# Shaping a minibinder against PTS mannose transporter subunit IID

The target chain ends in a phenylalanine, an aromatic ring at the tip of a strongly acidic tail. This protein is PTS mannose transporter subunit IID from Propionibacteriaceae, possibly just one domain of it, and the binder is a three-helix design of 67 residues. Every structure here is computed, and each outcome reflects a prediction of the interface rather than a measurement.

Target: MTHLVIATHAHLADALRDAAGMLLGDVQGVSAVNFVPGQTVAELIAQYTQIVEDTPDTEVLFLVDLFGGSPYNAAVQFIAGRTGFDVVSGVNLPMLLETLIKRMRGVGLVDLVDVAEQGGSSGIRTYHEALARISSAEADADDDESF

Starting binder: SDDELSEEIDELFEEAEEMLRNGDYSDFQRREFYAELRSARRKRDAGEDLDEIIDELLYLQVIFRFV

Modelled complex:
């Protein structure tokens, strides 16, 4: 089972893990790392190191908030030259949920990276897109009695 | 096997349809959920990957279920 590390500015990582727990119930194999004022990249790397040492023989996927931010840079530096790791930026709740669902289905790291990227993007919808999807589905219902 | 996946998909659709009928949704929420289930049904009818359809249905159930 791939271990997830959510690493963000402020307490967003904790909040994302809490929200996933509310929606999916008891969520295992997820670490939250908050990057708060006064911390350094070296301290982030130390925390990542401890997490990975506590999850031996496990692939690890980092879900970070901002491309180029300290959580991202620490993750990239931590995994450089190693296998069994990857990093996805732009973490949001749809990304986290899709990744957790696929992980529960036995999907491994390489495919989870694509899942996270696509889940984070496809979970962003506008109201006007929602109206279009509703209209299309209702038009099809006139031609088909099943879902 | 594909037969086992098809049975799982049928069960997931039945569960989602029950949620749609019984859930405490606004008109807009119900129409959105319906639209998503129609989209998943079309993917199945088009012969898309059964594992992907299962995961989509699981995700839809998470989104439309409240604690």
């Amino acid at each position: 089972m791939t271990h997830l590390v959510i690493a963000t500015h402020a307490h967003l990582a904790d909040a994302l893990r809490d929200a996933a727990g509310m929606l999916l119930g008891d969520v295992q194999g997820v670490s939250a790392v908050n990057f708060v004022p006064g911390q350094t990249v070296a301290e982030l790397i130390a925390q990542y190191t401890q997490i990975v040492e506590d999850t031996p023989d496990t692939e690890v996927l980092f879900l970070v908030d901002l491309f180029g931010g300290s959580p991202y840079n620490a993750a990239v530096q931590f995994i450089a030259g190693r296998t069994g790791f990857d990093v996805v930026s732009g973490v949001n709740l749809p990304m986290l949920l899709e990744t957790l669902i696929k992980r529960m289905r036995g999907v491994g790291l390489v495919d989870l990276v694509d899942v996270a990227e696509q889940g984070g993007s496809s979970g962003i919808r506008t109201y006007h897109e929602a109206l279009a999807r509703i209209s299309s589905a209702e038009a099809d219902a006139d031609d088909d009695e099943s879902f | 096997s594909d037969d086992e996946l098809s049975e799982e998909i049928d069960e997931l659709f039945e569960e989602a349809e029950e949620m749609l009928r019984n859930g405490d949704y606004s008109d807009f929420q119900r129409r959105e959920f319906y639209a998503e289930l129609r989209s998943a049904r079309r993917k199945r009818d088009a012969g898309e990957d059964l594992d992907e359809i299962i995961d989509e249905l699981l995700y839809l159930q998470v989104i439309f279920r409240f604690v």

Binder helices 1 and 2 surround that terminal ring, F147, while helix 3 lies against target L23, L24 and the stretch from L97 to R105. Each variant is compared with the working design, the best so far, which stays in place unless a variant beats it.

## The target's basic side chains

E8->K/E36->P is predicted to bind worse. Binder E8 forms a salt bridge with target R105, and binder E36 pairs with target R125 and R133. The variant cannot be placed reliably, so its contacts are unknown. Charge reversal and a proline within helix 2 are both plausible causes.

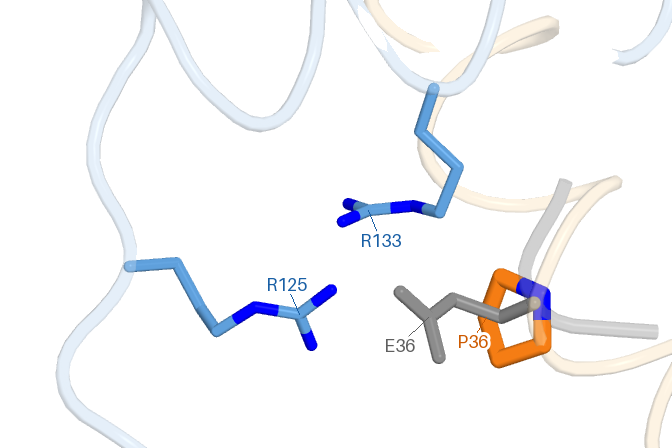
Binder E36->P beside target R125 and R133, with the old side chain gray, the new one orange and target residues blue. These views use one predicted model apiece and draw its polar contacts as dashes; a bond that most other predictions lack is treated as absent in the text.

D55->N/V62->I leaves predicted binding about the same. Binder position 55 gives up salt bridges to target K102 and R105, but asparagine still touches K102 and hydrogen-bonds to R105. I62 adds target I101 to its contacts with L23 and L24, while binder R38 loses its bridge to target D144. A charge at 55 appears dispensable.

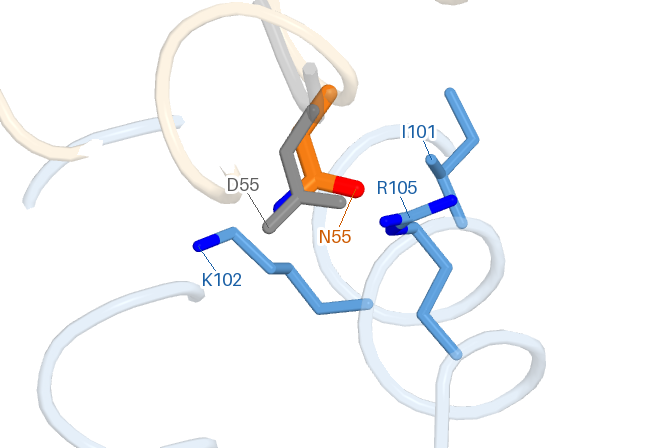
Binder D55->N with target I101, K102 and R105.

## The helical face around I134

With F28->I/E36->H/E52->S, the model predicts worse binding. The mutations remove the ring resting on target Y127 and I134, the acid facing R125 and R133, and the acid paired with K102. No dependable complex emerges to separate these losses.

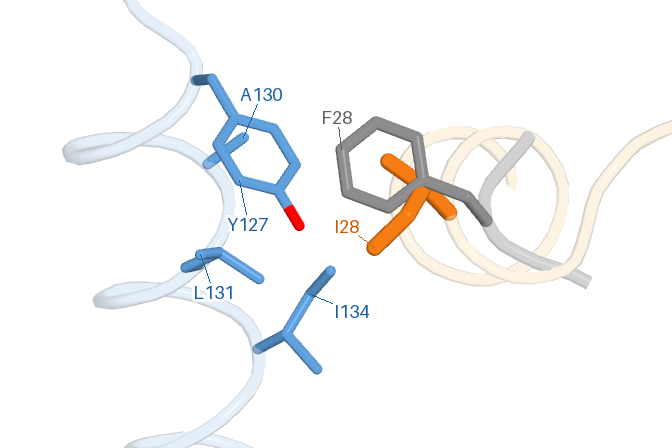
Binder F28->I with target Y127, A130, L131 and I134.

R31->Q/R41->L is also predicted to bind worse. Binder R31 leans on target I134 and pairs with E138, while R41 lies against F147 and hydrogen-bonds to its backbone. The new arrangement is uncertain, but losing positive charge near an acidic region may be costly.

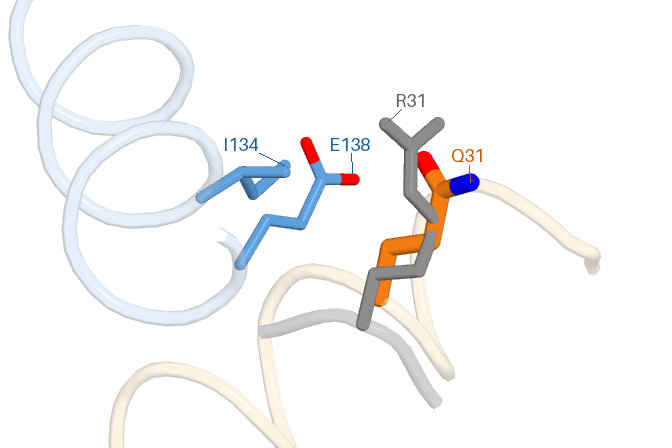
Binder R31->Q with target I134 and E138.

For A35->P/E36->L/L58->F, the prediction is worse binding, with no trustworthy placement. Binder A35 sits against target I134, and L58 against I101. Proline may distort helix 2, and leucine cannot replace E36's salt bridges, so little can be concluded about F58.

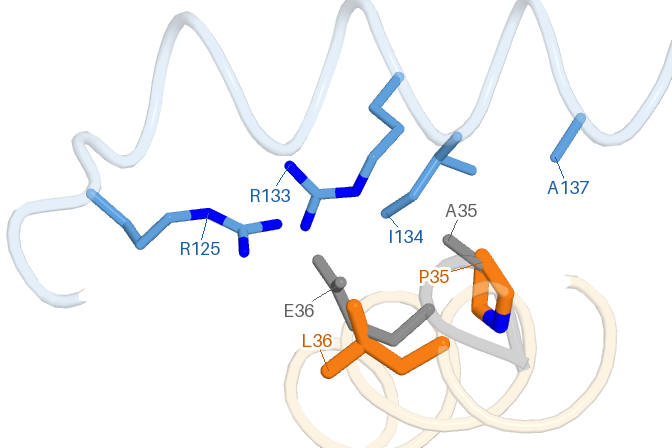
Binder A35->P and E36->L with target R125, R133, I134 and A137.

E8->Q/E36->P/I54->T is predicted to bind worse, and its position on the target is unclear. It removes both the acid and the isoleucine that meet target R105. Since proline again replaces E36, the importance of E8 remains unsettled.

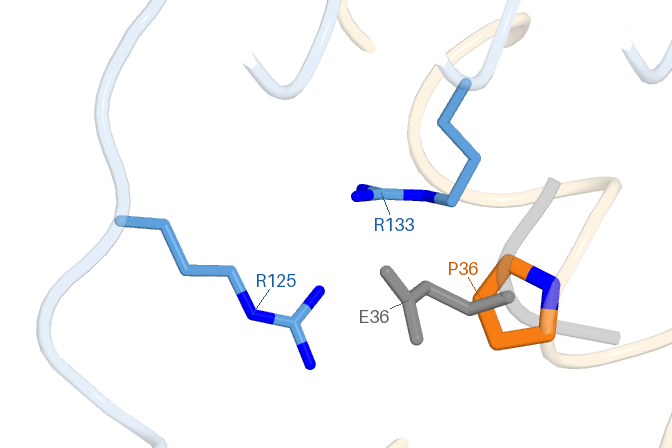
Binder E36->P with target R125 and R133.

## The approach to the acidic tail

E36->Y/L37->F/R38->W gives worse predicted binding and no reliable complex. Binder L37 touches target F147. R38 lies along A137, D140 and F147, hydrogen-bonds to the tail's backbone and pairs with D144. Three neighboring aromatics may crowd this surface, besides erasing the charges at 36 and 38.

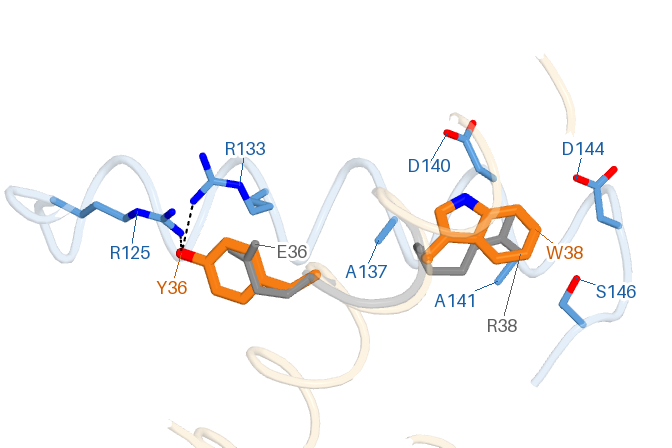
Binder R38->W and E36->Y with target R125, R133, A137, D140, A141, D144 and S146.

Y34->F/R38->M is predicted to bind about as well as the working design. F34 keeps tyrosine's contacts with target A137, A141 and F147, suggesting the hydroxyl adds little. M38 loses arginine's polar bonds but still touches A137 and F147, so a long, flexible chain may suffice here.

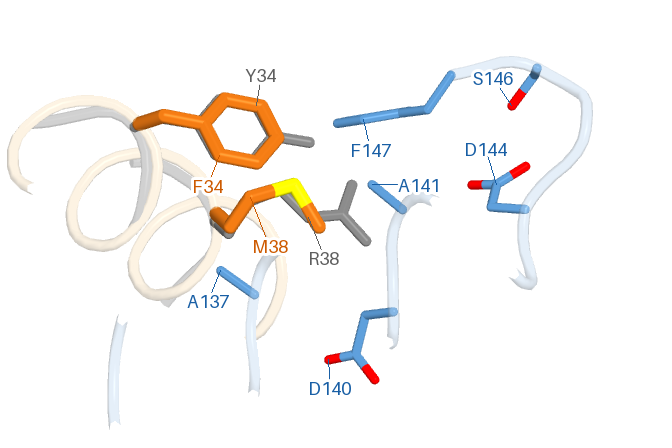
Binder R38->M and Y34->F with target A137, D140, A141, D144, S146 and F147.

Predicted binding is worse for E17->D/E32->R/R41->N, which finds no settled position. Binder E17 and R41 both touch target F147, and shorter replacements may not reach it. E32 rests on target I134, where arginine could meet repulsion from nearby R125.

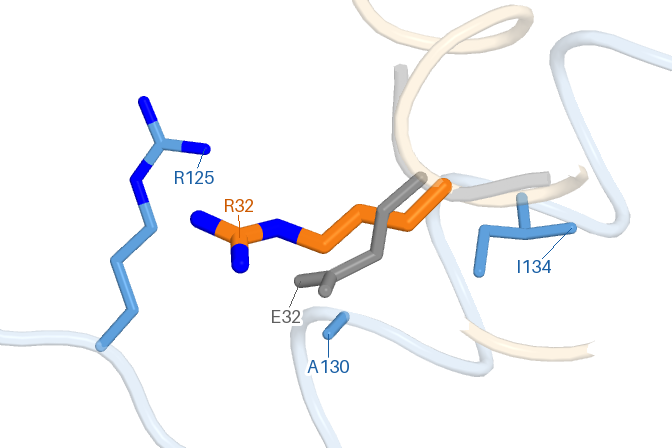
Binder E32->R with target R125, A130 and I134.

F28->V/Y34->Q is likewise predicted to bind worse. Its contacts cannot be read with confidence, but valine offers less surface to target Y127 and I134, and glutamine puts a polar group beside F147. Either could weaken hydrophobic packing.

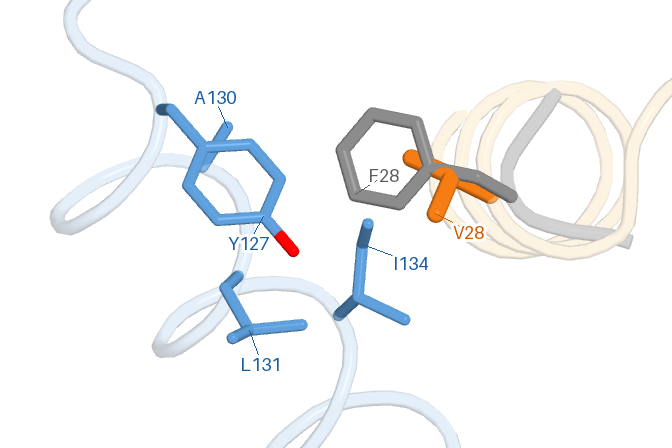
Binder F28->V with target Y127, A130, L131 and I134.

## Helix 3 and the surface around I101

R42->H/L58->Y makes no clear difference to predicted binding. Binder H42 replaces a salt bridge to target D140 with a hydrogen bond and close contact, and R38 takes up a bridge to D140. Y58 still touches target I101, now joined by binder D55, while I54 loses R105. Position 58 seems to have room for a ring, without evident benefit.

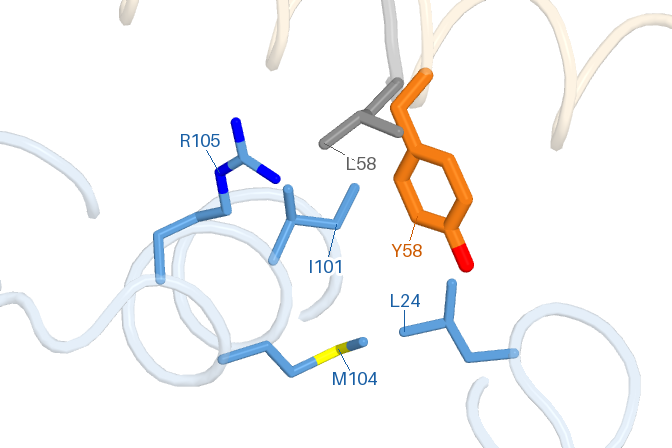
Binder L58->Y with target L24, I101, M104 and R105.

D51->E/D55->S/F66->N is predicted to bind better and becomes the working design. Binder E51 keeps the salt bridge to target R105, while S55 sheds its bridges and simply touches K102. N66 meets target L23, where phenylalanine has no steady contact. The longer acid or that new contact may help, though neither is tested alone.

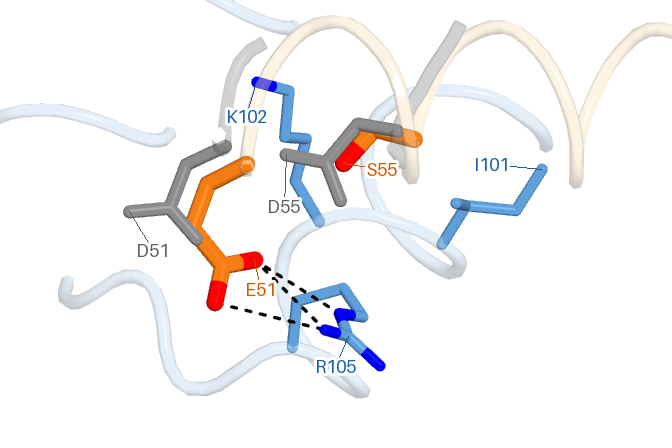
Binder D55->S and D51->E with target I101, K102 and R105.

E52->K/N66->I is predicted to bind far worse, with no credible placement. Binder E52 pairs with target K102, so lysine would turn attraction into repulsion. That is a likely cause, but replacing N66 beside target L23 may also contribute.

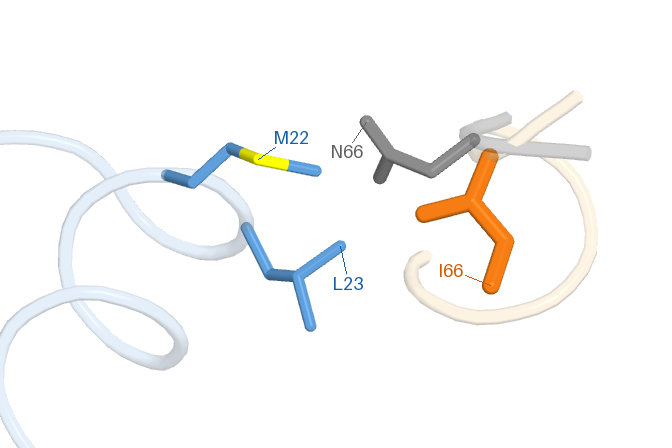
Binder N66->I with target M22 and L23.

## The pocket around F147

The model expects E17->K/R38->K/D45->R to bind better, and all three mutations are carried forward. Binder K17 still touches target F147. K38 loses the D144 bridge but now reaches F147 and hydrogen-bonds to the backbone of A137 as well as D140. Binder F13 also joins the ring. R45 has no steady partner in this structure, although the added positive charge plausibly suits the acidic tail.

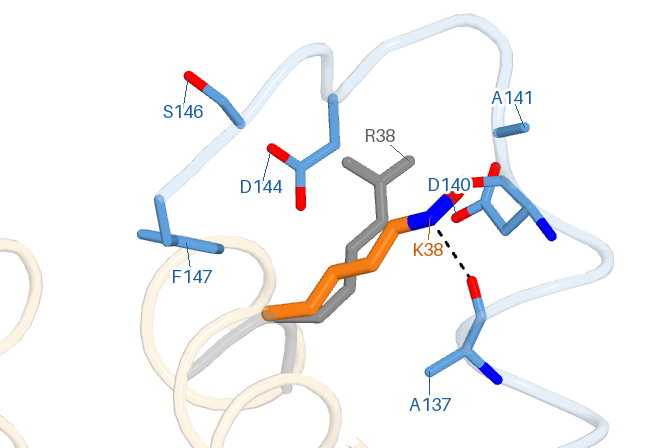
Binder R38->K with target A137, D140, A141, D144, S146 and F147.

Y34->I/E52->D is predicted to bind better and is kept. Binder I34 preserves the contact with target F147, and D52 the bridge to K102. Elsewhere, binder F28 gains target L131, R41 gains a bridge to D143 and a hydrogen bond to the E145 backbone, and K38 lets go of D140. The smaller hydrophobic residue may let the tail settle differently.

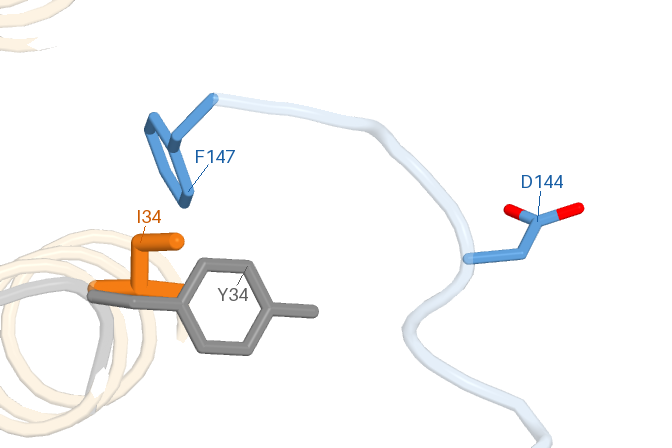
Binder Y34->I with target D144 and F147.

## The leucine patch

With V62->A/I63->V, predicted binding is better, and both mutations stay. Binder V62 rests on target L23 and L24, whereas alanine only grazes them. Neither residue at 63 makes steady contact with the target. The contacts do not explain this gain.

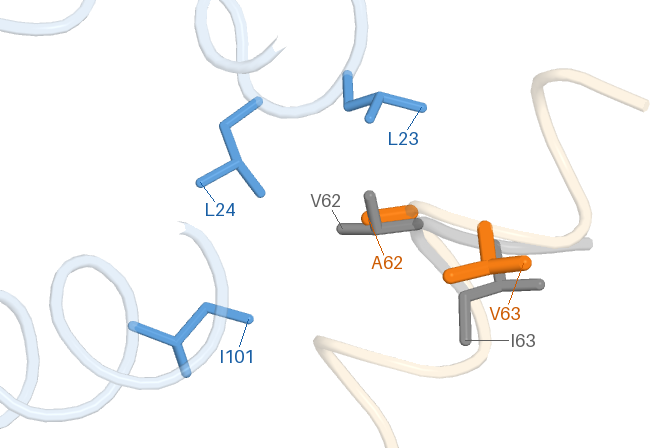
Binder V62->A and I63->V with target L23, L24 and I101.

## The whole interface

This last variant is the best overall, with a confidently modelled interface, and is predicted to bind far better than the starting design. It carries E17->K/Y34->I/R38->K/D45->R/D51->E/E52->D/D55->S/V62->A/I63->V/F66->N.

Final binder: SDDELSEEIDELFEEAKEMLRNGDYSDFQRREFIAELKSARRKRRAGEDLEDIISELLYLQAVFRNV

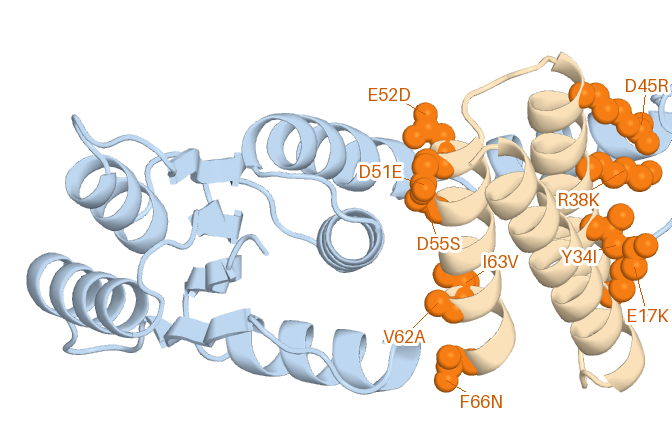
The final complex, with the target pale blue, the binder pale orange and side chains that differ from the start as orange spheres.

Because mutations always come in groups, preferences at single positions are inferences. The predictions favor enclosing target F147 with binder F13, L20, I34 and L37, together with the long chains of K17, K38 and R41. Positive charge suits the surrounding tail: in the final model, binder R41 and R45 pair with target D143 and E145, and R42 with D140 and D143.

Along the target's helices, the predictions favor binder F28 against Y127 and I134, A35 against I134, R31 near E138, and L58 and Y59 over I101. Acids are favored at binder 36, facing R125 and R133, and at 8, 51 and 52, facing R105 and K102. Small residues serve at 55 and 62, and asparagine at 66.

They argue against proline within helix 2, lysine opposite target K102, a polar residue at binder 34, clustered aromatics at 36 to 38, and giving up F28, E36 or R41.